# A nanobody against a SpoIIAA-like protein, substitution by substitution

The target was a SpoIIAA-like protein from the Haloarculaceae, possibly a single domain of a longer chain. Its site was a largely helical surface where acidic and amide side chains surrounded a valine and nearby methionines.

Target sequence: MEYFDSSFATVQYDERTGAVVGELREFVKGEPFQEYMDAIIDAIADQSTTKVIADTSSFEGALTEDDQVWSVQDWAPRAEEAGLETMALVRPESVLAKMSVDNIIEMTDDSIKRDVFSDREKAEEWIRQQ

Starting nanobody: QVQLVESGGGLVQAGGSLRLSCAASGFTFSPYFTYWYRQAPGKEREWVAAINLREGSTRYADSVKGRFTISRDNAKNTVYLQMNSLKPEDTAVYYCNVRTFDSSGKFLQYWGQGTQVTVSA

Predicted structure:
Amino acid sequence: MEYFDSSFATVQYDERTGAVVGELREFVKGEPFQEYMDAIIDAIADQSTTKVIADTSSFEGALTEDDQVWSVQDWAPRAEEAGLETMALVRPESVLAKMSVDNIIEMTDDSIKRDVFSDREKAEEWIRQQ
Amino acid sequence: QVQLVESGGGLVQAGGSLRLSCAASGFTFSPYFTYWYRQAPGKEREWVAAINLREGSTRYADSVKGRFTISRDNAKNTVYLQMNSLKPEDTAVYYCNVRTFDSSGKFLQYWGQGTQVTVSA
């Protein structure tokens, strides 16, 4: 089932892994970025899953400082309340996008178990074992 | 060199009030957030309150809502925590934590040394 579909991102449930998969492919900021992230929470709640794969491997921009902070201080607590327990991140290749992901991980102080992977297949393997 | 100096801690009876200060100096770029954390003996550090220094928005842990107020004086680079209706369970070392981004966009955070708050029954 597809929860978000746009030129820059998709959110869908993957029965094979039992995870919500968010694919972020192009630079985005502000409201469109937040709508994408909120669709992940909607999918978690609808499927009653605890697992997310965030695939940012094709993302080439930096998240704004505001979006990084929003991700940690607004989005993550709501995702945790909705039942998120584990999140696999597929690392972007660009330096700026990688820094945004690293910043978010350093900022977090919640119970969500996160790990970063060089490719989608490794992230999927890890998620299936959770 | 970045320095954060907490002050205003002390001994107070239950029901009393204290105001903590976190004075910041030495930053080459504007702080983004200030957080107050506390750590009681034998317990993990816990978040108490936060303020966005650019927008002024505030957030509080459920355990302190309605009793504690975080505020700022940007001209003095100081953040305050007004603590009212204090309870013995508020006894802890209180730390300020400043979060910002450097000119390259890297996330940075800094911690103060802490100030002791003791609430007697």

Numbering runs sequentially along each chain, without an antibody numbering scheme. No binding was measured; every structure and outcome here is a computed prediction.

Initially, the nanobody's CDR1 lay against target Asp66, Val69 and Gln73, CDR2 reached Glu65 and Gln73, and CDR3 spanned from Glu65 to Met107. Each step altered the working design, the best so far, and was compared with it. All substitutions were in the nanobody.

## Step 1: p.Tyr32Arg

The predicted effect of p.Tyr32Arg on binding was detrimental. In CDR1, Tyr32 had hydrogen-bonded to target Asp66 and rested against Val69, whereas the variant could not be placed reliably. Arginine complements an acid, but probably replaced the ring poorly against the valine.

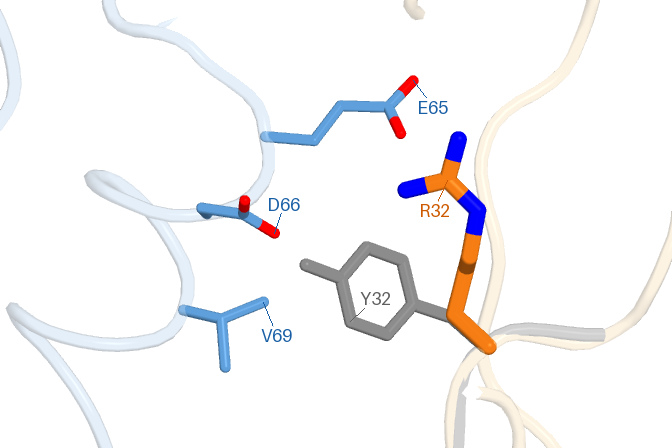
The p.Tyr32Arg variant overlaid on the earlier pose, with the old side chain gray, the new one orange, and target Glu65, Asp66 and Val69 blue. Dashes in these pictures mark polar contacts in a single prediction; a bond that most other predictions lack is treated as absent in the text.

## Step 2: p.Ser104Leu

Modelled binding after p.Ser104Leu deteriorated sharply. Ser104, in CDR3, had only grazed target Met99, and leucine left no dependable binding mode. So marginal a contact did not explain the loss.

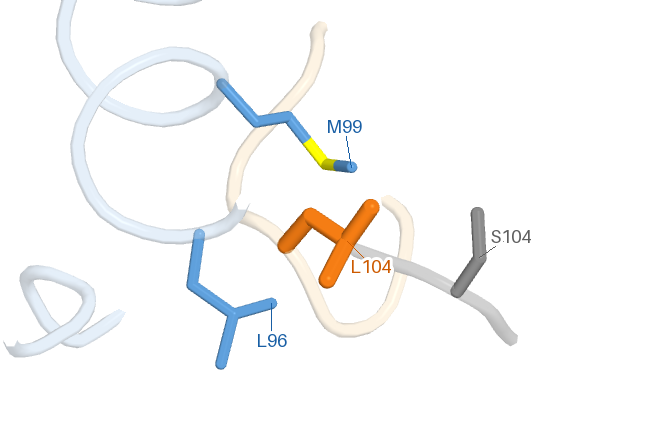
p.Ser104Leu overlaid on the earlier pose, near target Leu96 and Met99.

## Step 3: p.Tyr32Asp

With p.Tyr32Asp, the binder was predicted to hold the target far less firmly, and its position became uncertain. Aspartate removed the ring from target Val69 and would bring negative charge toward Glu65 and Asp66. Repulsion may explain why it fared worse than arginine.

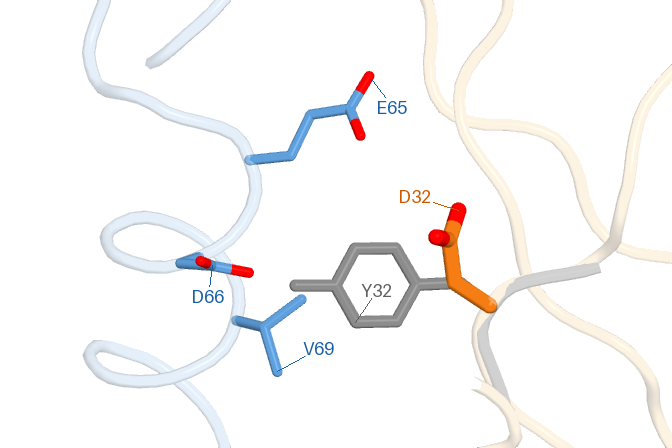
p.Tyr32Asp overlaid on the earlier pose, beside target Glu65, Asp66 and Val69.

## Step 4: p.Phe33Leu and p.Glu55Ser

For p.Phe33Leu with p.Glu55Ser, predicted binding was up. Leu33, in CDR1, sat against target Val69 and Gln73 just as phenylalanine had, while CDR2 position 55 made no lasting contact either way. A smaller hydrophobe may have fitted better, and shedding a negative charge may have suited this acidic target, but the pairing left the credit unassigned. Both entered the working design.

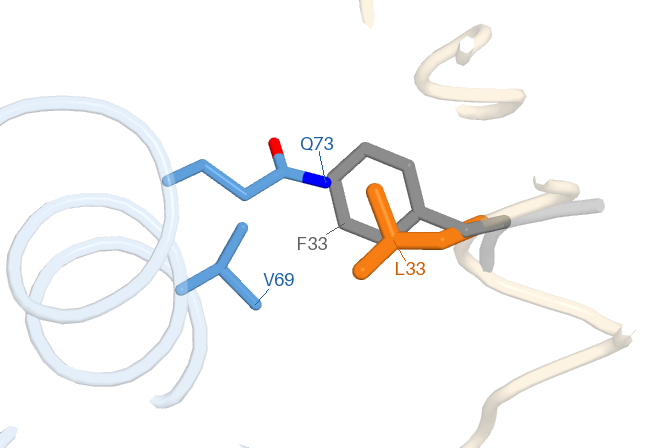
p.Phe33Leu beside target Val69 and Gln73.

## Step 5: p.Arg59Leu

The computed effect of p.Arg59Leu on binding was strongly detrimental. Arg59, in CDR2, had lain against target Gln73 and hydrogen-bonded to its backbone; the variant found no convincing placement. Leucine lacks arginine's reach, charge and donor groups, any of which might have mattered.

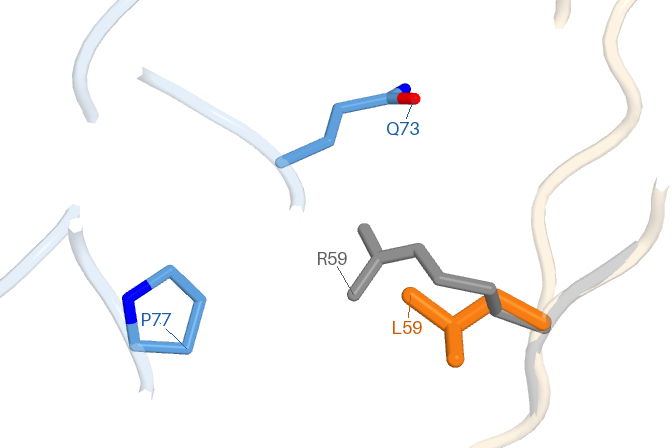
p.Arg59Leu overlaid on the earlier pose, near target Gln73 and Pro77.

## Step 6: p.Arg99Lys

Predicted binding after p.Arg99Lys improved. Arg99, in CDR3, had hydrogen-bonded to the backbone of target Met107, which lysine merely brushed. Meanwhile, nanobody Phe101 gained packing against target Gln68. The slimmer side chain perhaps let the loop settle while preserving its charge. Lys99 was carried forward.

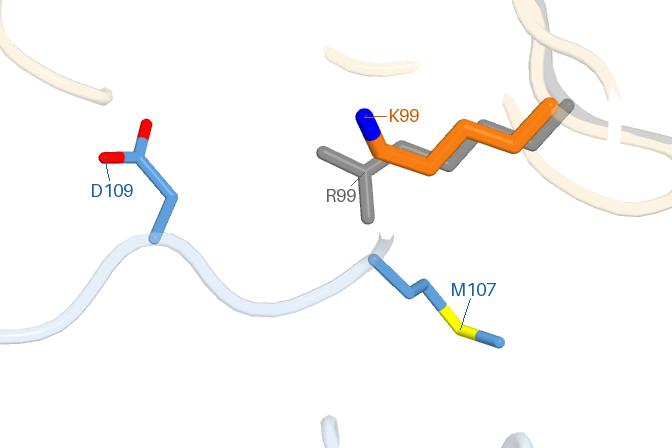
p.Arg99Lys near target Met107 and Asp109.

## Step 7: p.Ser104Leu

With p.Ser104Leu in this newer background, the modelled binder held the target about as firmly as before. Leucine, like serine, only skimmed target Met99. The contrast with step 2 suggested that tolerance here depended on the rest of the nanobody. Ser104 stayed.

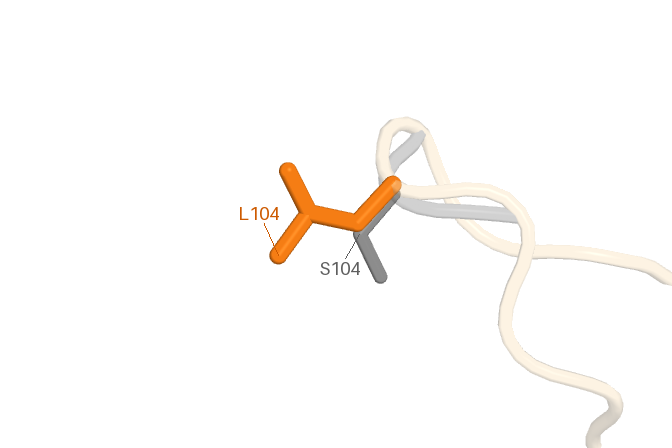
p.Ser104Leu, with no target residue close enough to draw.

## Step 8: p.Arg54Ser and p.Gly105Ser

For p.Arg54Ser with p.Gly105Ser, predicted binding was down sharply. CDR2 lost the salt bridge from Arg54 to target Glu65. In CDR3, Ser105 kept the backbone hydrogen bond to target Asn103 and both touched and hydrogen-bonded to Glu65, while nanobody Arg59 gained contact with target Pro77. These additions evidently did not compensate. Losing the charge pair was a plausible cause, but so was constraining the glycine.

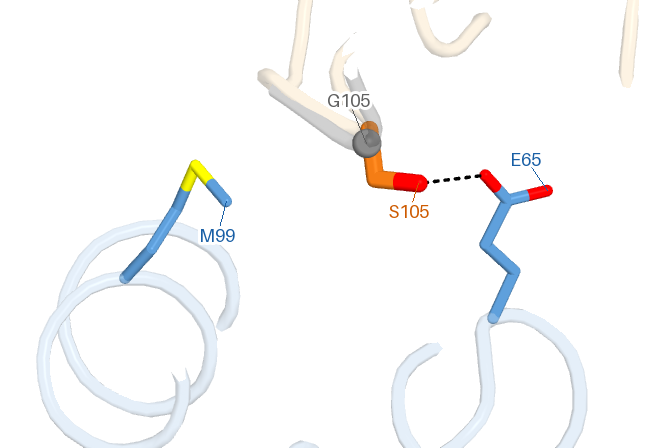
p.Gly105Ser near target Glu65 and Met99.

## Step 9: p.Arg59Leu and p.Lys106Leu

The predicted effect of p.Arg59Leu with p.Lys106Leu was severely detrimental. No trustworthy complex emerged without Arg59's hold on target Gln73 and the faint contacts of CDR3 Lys106 with target Met99 and Asn103. Leu59 had already been damaging alone, so this said little about position 106.

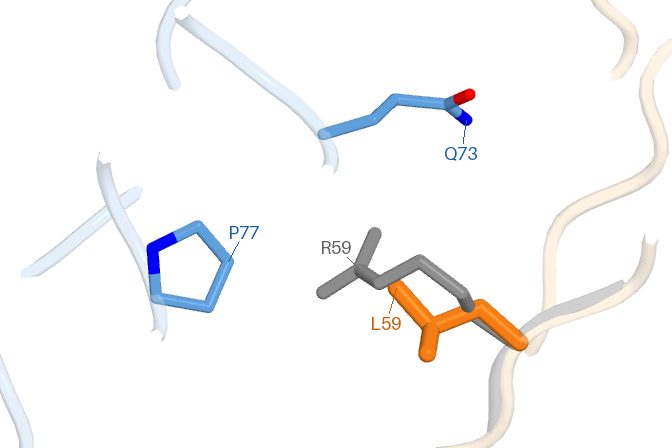
p.Arg59Leu overlaid on the earlier pose, with target Gln73 and Pro77.

## Step 10: p.Leu33Phe and p.Lys99Arg

Computed binding after p.Leu33Phe and p.Lys99Arg deteriorated greatly. Leu33 had lain against target Val69 and Gln73, and Lys99 had grazed Met107; restoring the bulkier originals left the placement unresolved. Only Ser55 now distinguished this variant from the start, suggesting that it was no help by itself. The contacts did not explain so steep a fall.

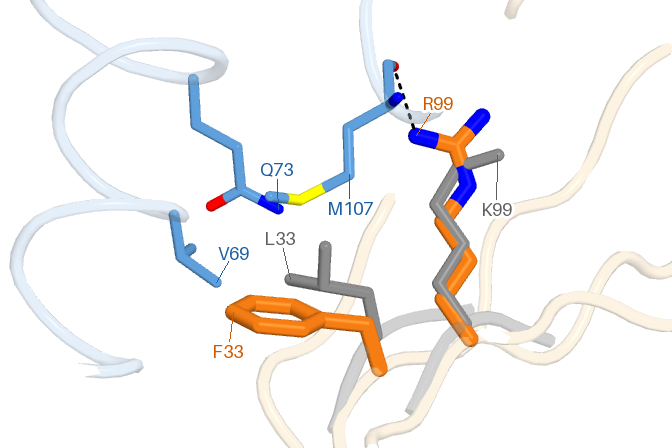
p.Leu33Phe and p.Lys99Arg with target Val69, Gln73 and Met107.

## Step 11: p.Thr34Met

With p.Thr34Met, the binder was expected to hold the target more firmly. Neither residue at this CDR1 position made persistent target contact. This side chain usually points into a nanobody's core, so methionine may have better supported its interface neighbors, Leu33 and Tyr35. Met34 joined the working design.

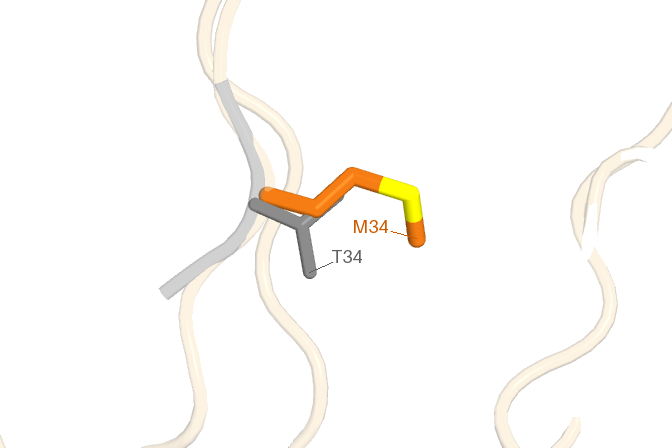
p.Thr34Met, with no target residue near enough to show.

## Step 12: p.Leu33Phe and p.Gln109Leu

For p.Leu33Phe with p.Gln109Leu, modelled binding was far down. Leu33 had packed against target Val69 and Gln73, while CDR3 Gln109 had scarcely reached target Glu106. The variant had no reliable orientation. Phenylalanine again accompanied a loss, although placing a hydrophobe near the glutamate could also have contributed.

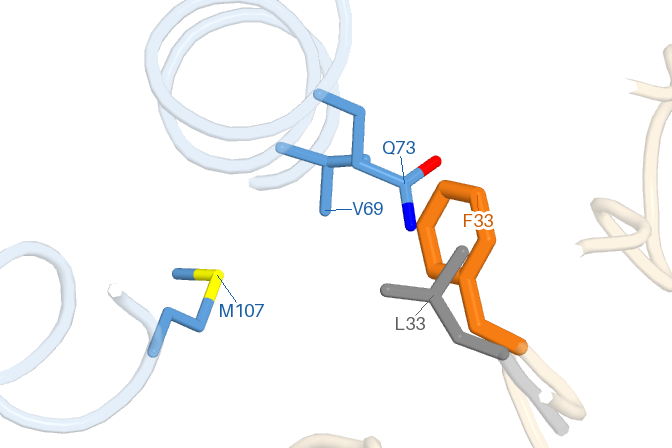
p.Leu33Phe near target Val69, Gln73 and Met107.

## Step 13: p.Leu33Asn

The predicted effect of p.Leu33Asn on binding was very detrimental. Leucine's fit against target Val69 and Gln73 gave way to an ill-defined complex. Asparagine is similar in size but polar, so this position probably needed a nonpolar surface against the valine.

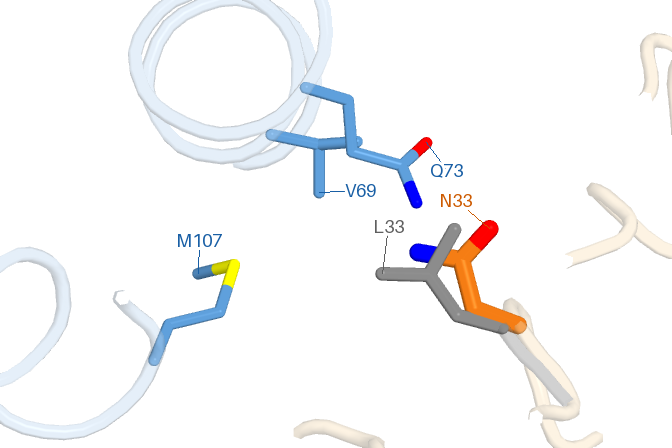
p.Leu33Asn overlaid on the earlier pose, near target Val69, Gln73 and Met107.

## Step 14: p.Arg59Tyr

Modelled binding after p.Arg59Tyr deteriorated steeply, and no credible placement remained. By now Arg59 simply leaned on target Gln73, without its earlier hydrogen bond. Since neither leucine nor tyrosine could replace it, its positive charge or flexible reach probably mattered more than that bond.

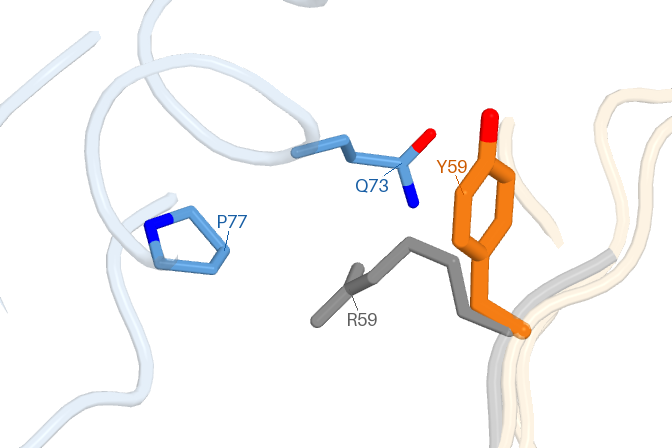
p.Arg59Tyr overlaid on the earlier pose, beside target Gln73 and Pro77.

## Step 15: p.Phe107Asp

With p.Phe107Asp, the binder was predicted to hold the target much less firmly. Phe107, in CDR3, had covered target Asn103, Glu106 and Met107, with a backbone hydrogen bond to Asn103. The variant could not be positioned with confidence, presumably because aspartate removed that broad packing surface and put a like charge near Glu106.

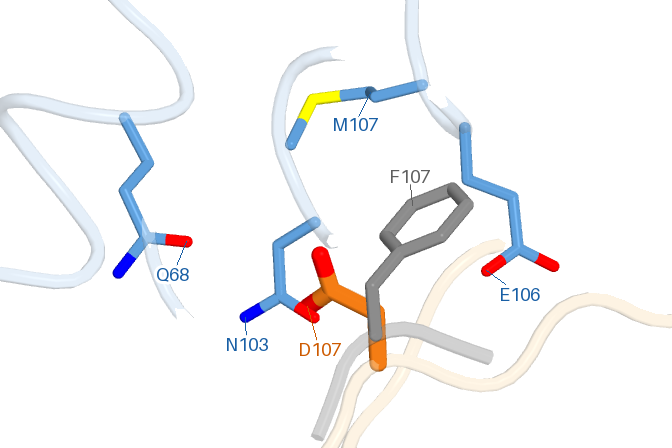
p.Phe107Asp overlaid on the earlier pose, among target Gln68, Asn103, Glu106 and Met107.

## Step 16: p.Ala50Gly and p.Gly105Phe

For p.Ala50Gly with p.Gly105Phe, computed binding was down substantially. CDR2 position 50 lost its slight touch on target Gln73. Phe105 retained the backbone hydrogen bond to target Asn103 and added packing against Glu65 and Met99. As in step 8, extra contacts here accompanied a poorer result. The loop may have needed glycine's flexibility, though Gly105 was never changed alone.

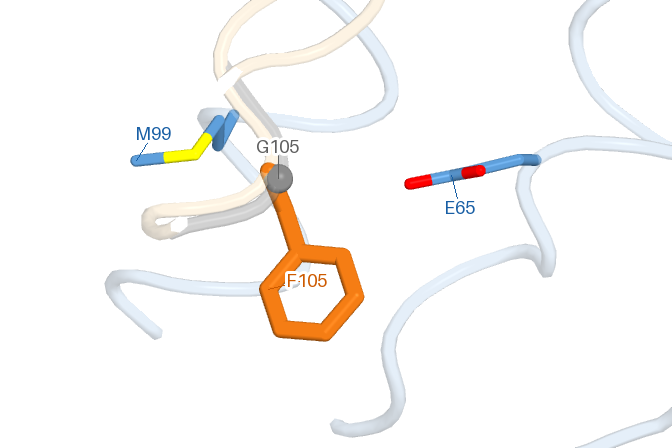
p.Gly105Phe beside target Glu65 and Met99.

## The final design

The best design was the working design from step 11, carrying p.Phe33Leu, p.Thr34Met, p.Glu55Ser and p.Arg99Lys. Its predicted binding was far better than the start's, and its interface was modelled with confidence.

Final nanobody: QVQLVESGGGLVQAGGSLRLSCAASGFTFSPYLMYWYRQAPGKEREWVAAINLRSGSTRYADSVKGRFTISRDNAKNTVYLQMNSLKPEDTAVYYCNVKTFDSSGKFLQYWGQGTQVTVSA

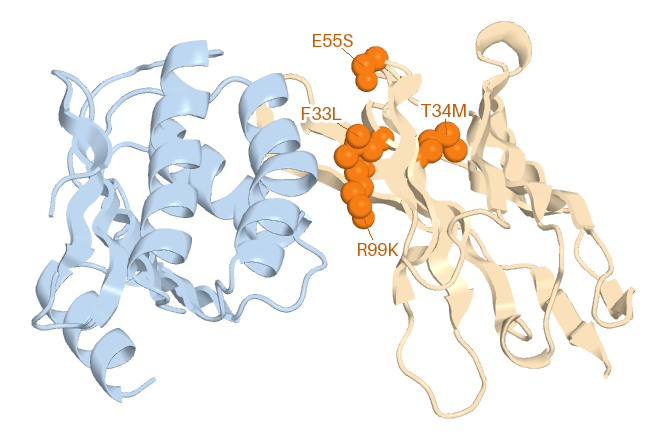
The final complex, with the target pale blue, the nanobody pale orange, and side chains differing from the start as orange spheres.

## What this target wants from a binder

The predictions favored nonpolar packing around target Val69 and Met107. Nanobody Tyr32 lay against Glu65 and Val69 while hydrogen-bonding to Asp66, and Leu33 supplied a compact hydrophobe against Val69 and Gln73. In CDR3, the ring of Phe101 spanned Glu65, Gln68, Val69 and Met107, and that of Phe107 covered Asn103, Glu106 and Met107.

Around that center, the models favored positive charges and hydrogen-bonding groups. Nanobody Arg54 formed salt bridges with target Glu65 and Asp66, Arg59 lay along Gln73, and the backbones of Gly105 and Phe107 bonded to Asn103. Tyr35 bonded to target Gln73 and framework Tyr37 to Asp109, though neither tyrosine was varied. Lysine was preferred at nanobody position 99 and methionine at 34, despite little or no direct contact.

The predictions argued against aspartate at nanobody positions 32 and 107, arginine at 32, asparagine at 33, and leucine or tyrosine at 59. Less certainly, they discouraged restoring Phe33, removing Arg54 or enlarging Gly105. The favored changes were modest ones that preserved the main contacts; extra contacts alone did not ensure better predicted binding.